Mutating a nanobody against a site-specific integrase

The target was a site-specific integrase from Gammaproteobacteria, possibly a single domain of it: MSKSPFIESIRNVLRTKRYSLKTEKAYLYWVRKFIYFHQKRHPAQLREAAIEQFLTHLAVEAKVSPLTQNQALCALIFMYRHVLNVELEHMQFQFAKTPK

The starting nanobody, numbered sequentially rather than by an antibody scheme, was: QVQLQESGGGLVQAGGSLRLSCAASGTSFGFVVTGWYRQAPGKEREFVATIVSAGNTNYADSVKGRFTISRDNAKNTVYLQMNSLKPEDTAVYYCAVNVDVLGDWAYWGQGTQVTVSS

Modelled complex:
Amino acid sequence: MSKSPFIESIRNVLRTKRYSLKTEKAYLYWVRKFIYFHQKRHPAQLREAAIEQFLTHLAVEAKVSPLTQNQALCALIFMYRHVLNVELEHMQFQFAKTPK
Amino acid sequence: QVQLQESGGGLVQAGGSLRLSCAASGTSFGFVVTGWYRQAPGKEREFVATIVSAGNTNYADSVKGRFTISRDNAKNTVYLQMNSLKPEDTAVYYCAVNVDVLGDWAYWGQGTQVTVSS
């Protein structure tokens, strides 16, 4: 159990919606990475541009696979939509390239 | 420094209502999770309700359906509407906030007394 009330609120929503433990671990991993990427700013203070910057970083600098980048996107959409009650507009970011 | 000030407590008859407020002041910004806890004499502090920003809420089973937590982000204030009060709700009520989104509760208020008479 995390000491962070915010992380626990996300975990609670995931469990209420009956997400698997594997998905829970993956989503919380990406939420934490996103928070650290933005120097521990609270996600409620961030919007589409912050998500776009993080996803572009994953594609260009971390060079993750498209499946990995999509997992990160899904985690962040989940957090904003279901935990923060924020409707996100269409986003534009650099897509990850398929590894050879 | 962040300071939290609770208000709205008092004496009320069973079945009555009270609305508690928790106002934050100081240099704090960026807290998202605000919670209410309560402590009756001789008992441990217990969870009452939390709110994530102005979104998802969570309640202790003992208060579900009777209490409503809400937040006004523009005023940096959180409310606890308490309806259908029972003598068992008598306690000092504390608000709390976390500042580090990945950390524990960072600041607690001084508390406001709620007394529910039968």

All structures and changes in binding described here came from prediction, not measurement.

The starting nanobody served as the first template, the best design so far, and received V52R, A54V and G103R. V52 in CDR2 had rested on target F6, while A54 grazed target N85 and G103 in CDR3 grazed target K3, S4 and P5. Per the model, binding moved sharply downward. The mutant could not be placed reliably on the target, so contacts offered no explanation, though either bulky arginine may have been hard to accommodate.

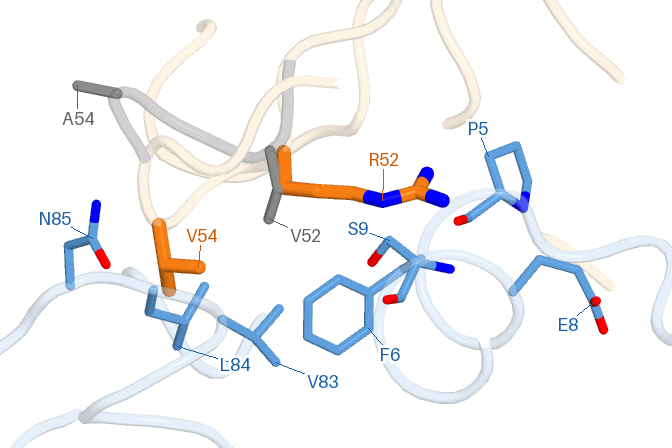
V52R and A54V, laid onto the earlier pose near target P5, F6, E8, S9, V83, L84 and N85, with old side chains gray, new ones orange and target residues blue. In every panel, a dashed line is a polar contact in that particular model; the description keeps to bonds found in a majority of the models.

The next mutant combined G30L, G55R and V101I. Neither glycine had a steady contact, whereas V101 lay against target F6, I35 and H42 and hydrogen-bonded through its backbone to target S4. These mutations greatly tightened predicted binding, and the mutant became the template. I101 kept the valine's contacts, L30 brushed target H42 and A44, and R55 met target N85. Binder S53 also gained a hydrogen bond to target N85, and binder F31 reached target Q45. The wider footprint probably helped, but no single mutation could be credited.

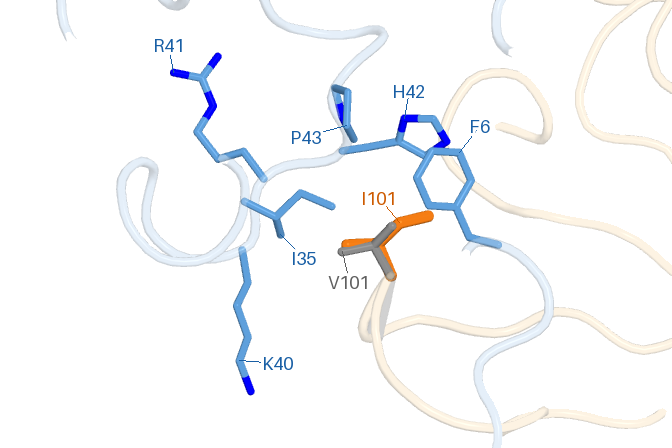
V101I with target F6, I35, K40, R41, H42 and P43.

V52L and R55F changed the residues touching target F6 and N85, respectively. With this pair, predicted affinity fell steeply. L52 reached target L84 as well as F6, and F55 stayed against target N85, but binder S53 lost its hydrogen bond there. The new side chains may have nudged CDR2 out of position, a cost that extra hydrophobic contact need not repay.

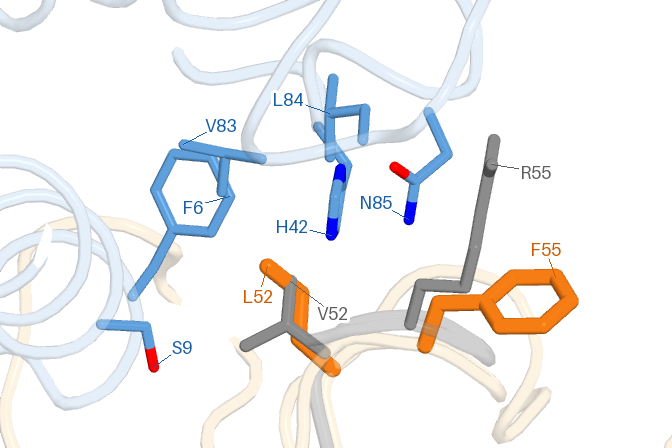
V52L and R55F with target F6, S9, H42, V83, L84 and N85.

N98Q lengthened a CDR3 side chain that had leaned on target P5. Modelled binding moved upward, and the mutation was carried forward. Q98 still touched target P5 and now hydrogen-bonded to target S4 and the backbone of F6. CDR1 adjusted too, with L30 replacing F31 against target Q45. Glutamine carries the same amide as asparagine, one methylene farther out, which probably brought it within bonding distance.

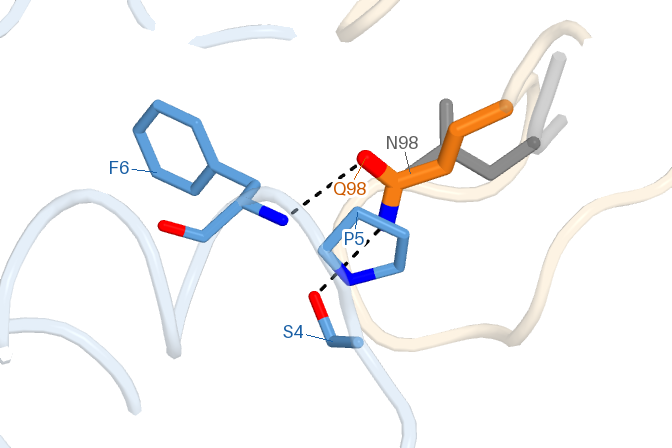
N98Q with target S4, P5 and F6.

S53T was then paired with the reversion I101V. S53 had hydrogen-bonded to target N85, and I101 by now touched target F6, I35, K40, H42 and P43. Engineered into the template, the pair tightened predicted binding, and both were kept. T53 retained the hydrogen bond and added contact with target L84, while V101 held only target F6, I35 and its backbone bond to S4. Threonine's extra methyl plausibly suited the neighboring leucine, although its effect was not isolated.

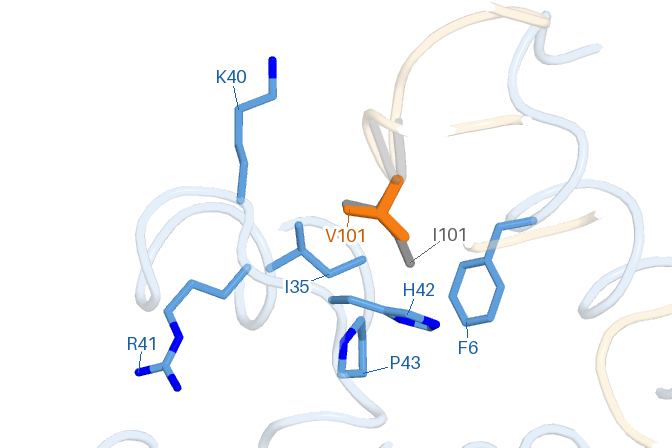
I101V with target F6, I35, K40, R41, H42 and P43.

L30V, V33Q and G103L followed. L30 had rested on target Q45, V33 had covered target P5 and F6, and G103 had skimmed target K3 to P5. Computed affinity fell a long way. V30 had no steady partner, Q33 only grazed target P5 and H42, and L103 gained nothing. Binder V52 also left target F6, and binder T53 lost its hydrogen bond. A polar glutamine was probably a poor match for the proline and phenylalanine rings.

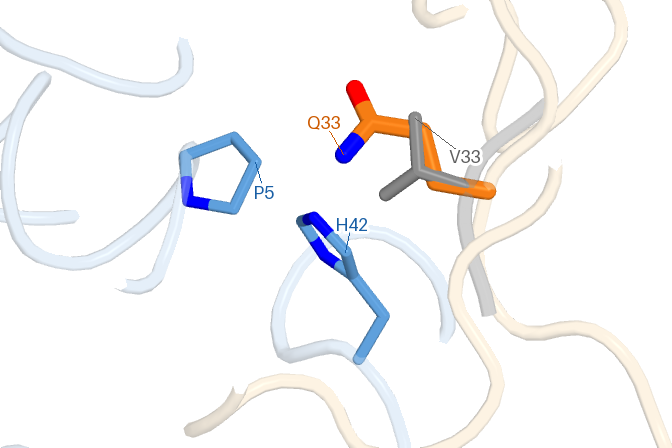
V33Q with target P5 and H42, the old binder laid onto the new pose.

L102Y and W105Y put tyrosines into CDR3, where L102 had nestled among target I7, I35, Y36 and K40, and W105 had lain on target P5. Per the model, binding dropped far below that of the template. No dependable pose emerged, leaving the cause uncertain. A rigid, hydroxyl-tipped ring might have fitted the leucine's largely hydrophobic site badly, or covered the proline less well than tryptophan.

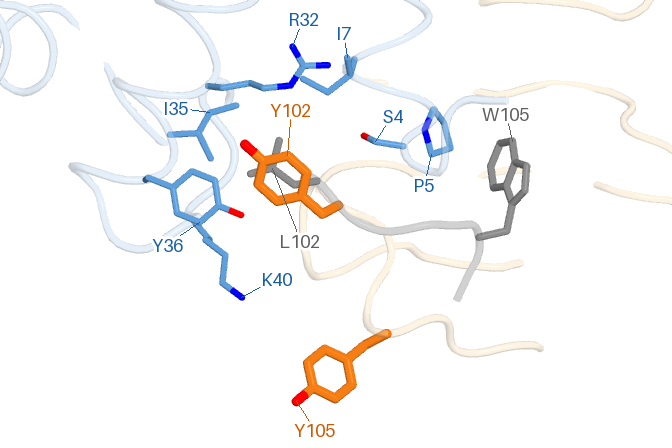
L102Y and W105Y with target S4, P5, I7, R32, I35, Y36 and K40.

A54P, R55E and N58K altered CDR2. A54 had no steady contact, R55 lay against target N85, and N58 lightly touched target N12. The mutations roughly preserved predicted binding, and the template stayed unchanged. P54 remained uninvolved, E55 still met target N85, and K58 settled against target N12. Tolerance of a charge reversal suggested that position 55 did not depend on positive charge, unless the other mutations compensated.

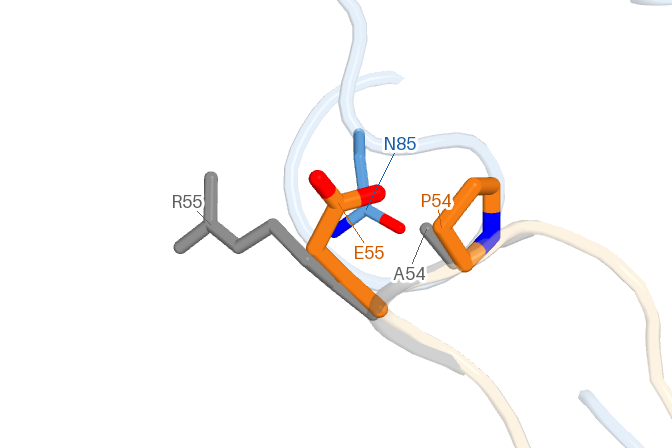
R55E and A54P with target N85.

Another mutant carried L30I, V32L and T53I. L30 had contacted target Q45, V32 target F6 and H42, and T53 target L84 and N85. Expected affinity fell sharply. L32 kept its partners, but I30 disengaged and I53 merely brushed target A44. Binder N56 also lost a hydrogen bond to the backbone of target V83. Isoleucine is branched like threonine but lacks its hydroxyl, so lost polar anchoring in CDR2 was a likely contributor.

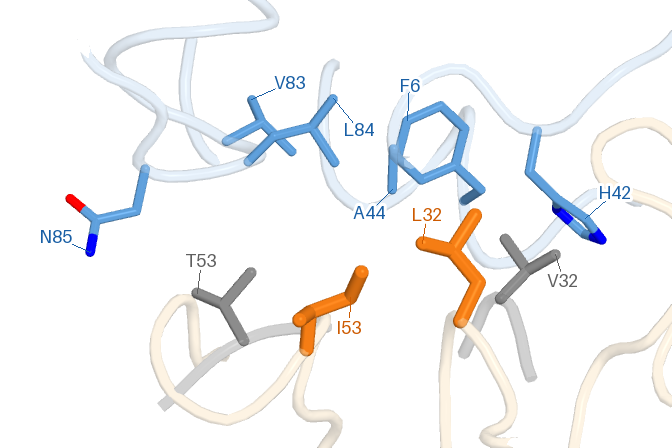
V32L and T53I with target F6, H42, A44, V83, L84 and N85.

L30M alone replaced the leucine beside target Q45. Modelled binding moved neither up nor down to any real extent, and leucine was retained. M30 touched target H42 as well as Q45. The flexible methionine apparently did the same job, and its added contact brought no clear benefit.

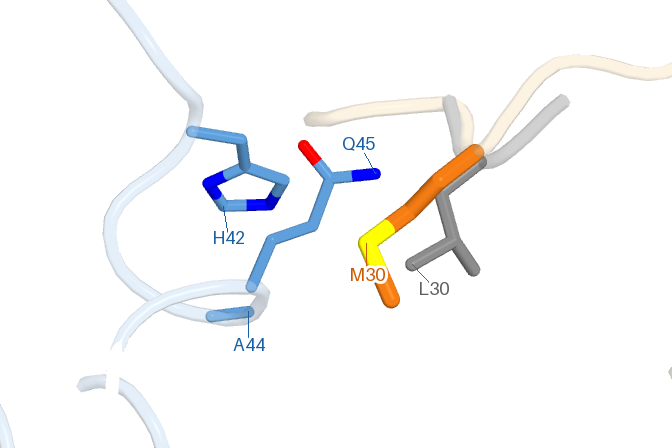
L30M with target H42, A44 and Q45.

Q98M replaced the glutamine that touched target P5 and hydrogen-bonded to target S4 and the F6 backbone. This mutation greatly loosened predicted binding, and the mutant had no trustworthy pose to inspect. Methionine is similar in length but lacks the amide. Together with the asparagine comparison, this suggested that position 98 needed both reach and hydrogen bonding.

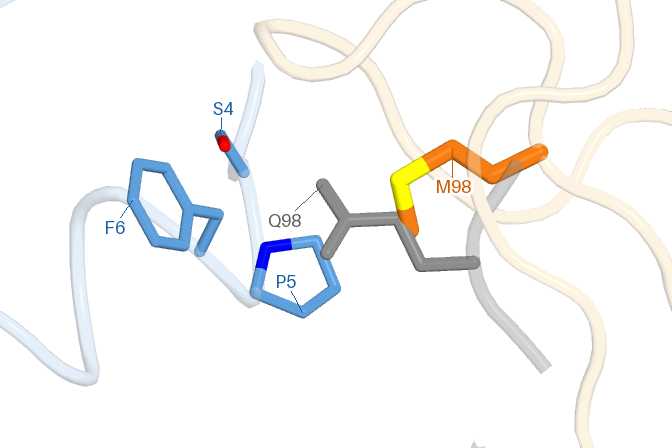
Q98M with target S4, P5 and F6.

L30R put a charged residue in place of the leucine against target Q45. Predicted affinity stayed about where it was, and the template again kept leucine. R30 maintained the same contact, perhaps through the aliphatic part of its side chain, leaving the charge free to face solvent.

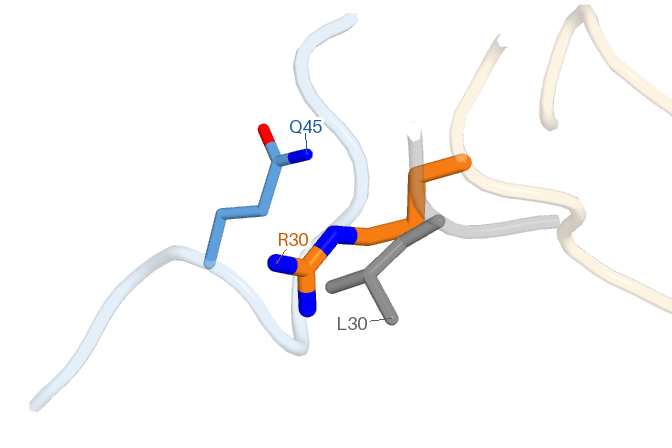
L30R with target Q45.

T53W exchanged the threonine that touched target L84 and hydrogen-bonded to target N85. Per the model, binding moved steeply downward. W53 lay on target A44 instead. Binder N56 found a hydrogen bond to the backbone of target H82, but CDR1 lost contacts with target Q45, F6 and P5. The indole was probably too large for the threonine's site, forcing a rearrangement that spread beyond CDR2.

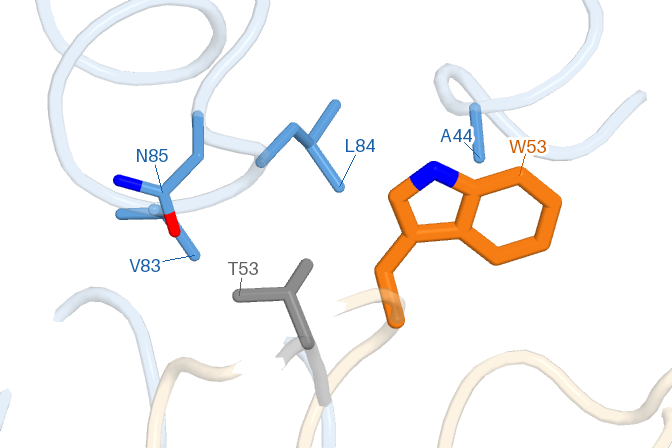
T53W with target A44, V83, L84 and N85.

V32I, N56F and G103R came next. V32 had touched target F6 and H42, N56 had bonded to the backbone of target V83, and G103 had skimmed target K3 to P5. Together they loosened computed binding severely. The pose shifted: F56 lay against target H42, A44 and L84, I32 lost steady contact, and binder V33 left target P5 and F6. R103 only grazed the target's N-terminal stretch. Phenylalanine cannot replace an amide's hydrogen bond and may have drawn the binder toward another patch.

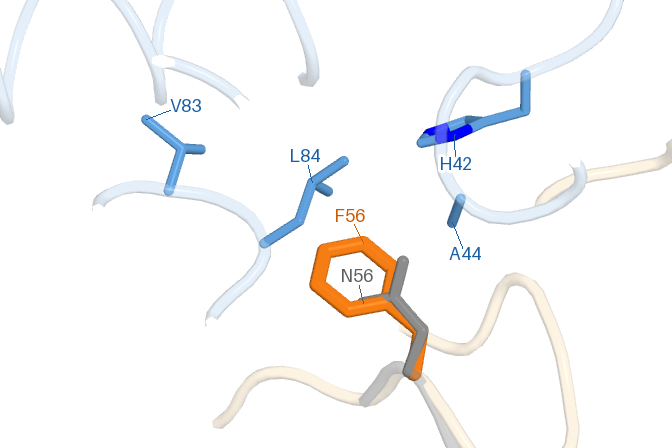
N56F with target H42, A44, V83 and L84, the old binder laid onto the new pose.

F31L, V32A and T53S each shrank a side chain. F31 had brushed target H42, V32 had sat on target F6 and H42, and T53 had engaged target L84 and N85. Predicted affinity fell. L31 met target A44, A32 had no steady contact, and S53 kept the hydrogen bond but lost target L84. Reduced hydrophobic contact was a plausible cause, and the surviving hydroxyl may have limited the damage.

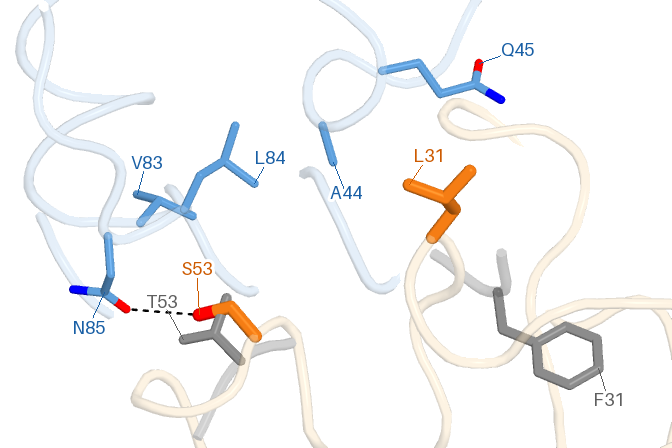
T53S and F31L with target A44, Q45, V83, L84 and N85.

T53I was next combined with G103H, changing the threonine at target L84 and N85 and the glycine near target K3 to P5. Relative to the template, modelled binding moved far downward. I53 touched target H42 instead, and H103 made only glancing contacts. Binder R55 left target N85, and binder D104 left target K3. Each mutation may have unsettled its own loop.

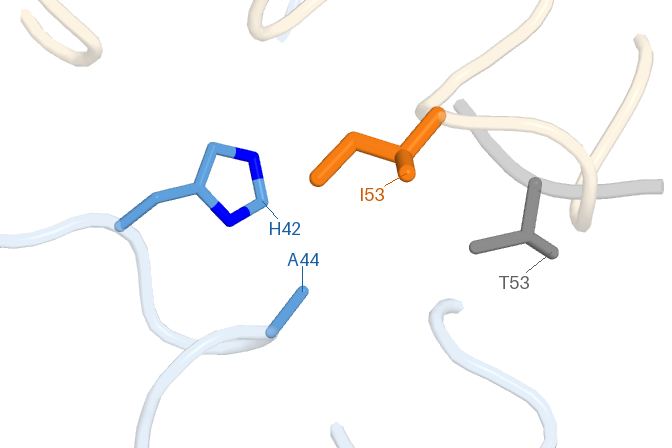
T53I with target H42 and A44, the old binder laid onto the new pose.

V32A, Q98N and L102F were introduced together. V32 had touched target F6 and H42, Q98 target S4 to F6, and L102 target I7, I35, Y36 and K40. The combination greatly loosened predicted binding. F102 kept the leucine's partners and added target R32, but A32 disengaged and N98 lacked the glutamine's hydrogen bonds. Binder D100 also lost its salt bridge to target K40. Undoing N98Q probably accounted for part of the decline, so phenylalanine could not be judged separately.

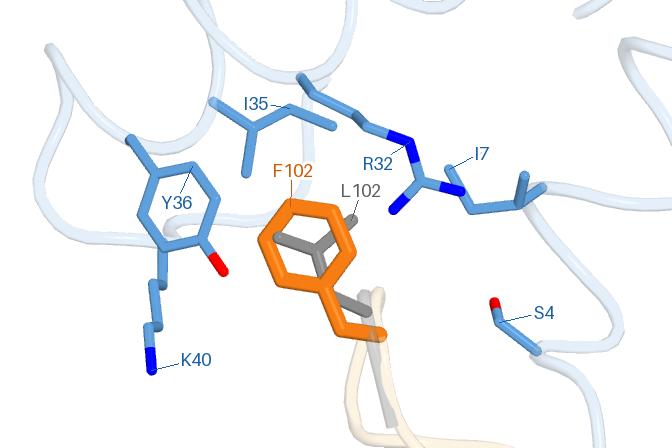
L102F with target S4, I7, R32, I35, Y36 and K40.

N56D and G103A changed the asparagine bonded to the backbone of target V83 and the glycine skimming target K3 to P5. Computed affinity fell sharply. D56 made only faint contacts, binder T53 lost its bond to target N85, and A103 touched what glycine had. Asparagine can donate a hydrogen bond to a backbone carbonyl and aspartate cannot, which offered one explanation. Alanine may also have restricted a loop shape available to glycine.

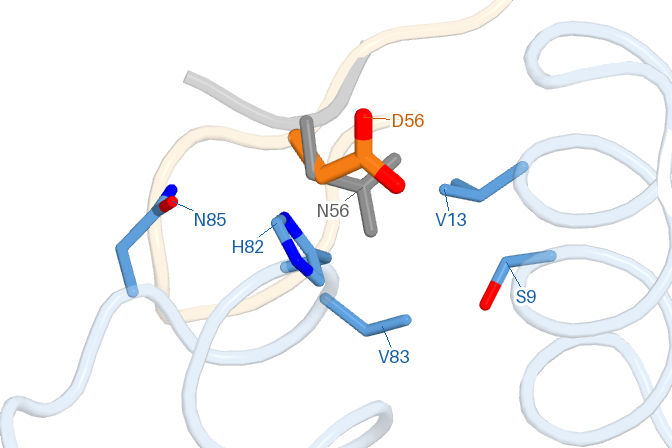
N56D with target S9, V13, H82, V83 and N85.

R55K and L102Q replaced the arginine against target N85 and the leucine among target I7, I35, Y36 and K40. Per the model, binding moved downward. K55 held its contact, but Q102 retained only target I35, and the salt bridge from binder D100 to target K40 disappeared. Since position 55 had tolerated glutamate, a polar glutamine in the hydrophobic site was the likelier cause.

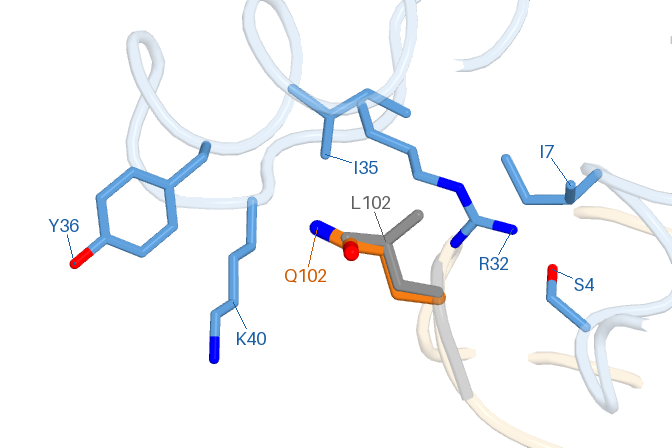
L102Q with target S4, I7, R32, I35, Y36 and K40.

The best design overall carried G30L, S53T, G55R and N98Q, with position 101 back at valine. It was predicted to bind far better than the starting nanobody, through a confidently modelled interface. Its sequence was: QVQLQESGGGLVQAGGSLRLSCAASGTSFLFVVTGWYRQAPGKEREFVATIVTARNTNYADSVKGRFTISRDNAKNTVYLQMNSLKPEDTAVYYCAVQVDVLGDWAYWGQGTQVTVSS

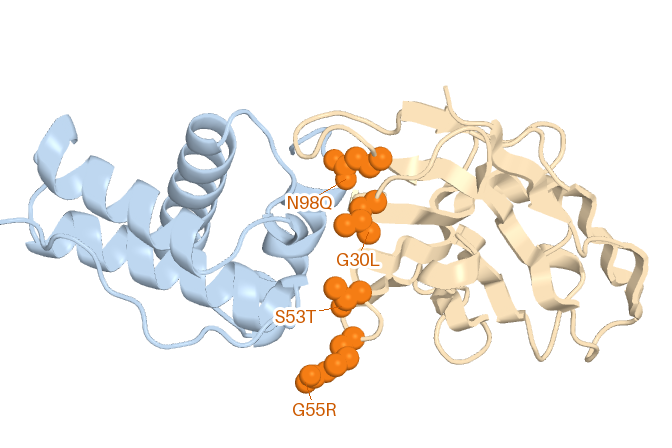
The whole final complex, with the target pale blue, the binder pale orange and side chains that differ from the start as orange spheres.

The predictions favored a binder that covered the target's hydrophobic surface with mostly aliphatic side chains. Binder V32, V33, V52 and V101 gathered around target F6, binder V33 and W105 covered target P5, and binder L102 lay among target I7, I35, Y36 and K40. Around these, the preferred polar groups were a glutamine at 98 to reach target S4 and the F6 backbone, a threonine at 53 for target L84 and N85, and an asparagine at 56 for the backbone of target V83. Binder D100, never mutated, paired with target K40. Position 30 was more forgiving, accepting leucine, methionine or arginine, and position 55 appeared to accept either charge.

The clearest things to avoid were tryptophan's bulk at binder position 53 and a shorter or amide-free side chain at 98. With less certainty, because the mutations came in groups, the predictions also disfavored losing the hydroxyl at 53 or the amide at 56, resizing V32 or V52, placing polar residues at 33 or 102, and replacing G103. Extra contact alone was a poor guide, and the favored designs added it while keeping their existing hydrogen bonds.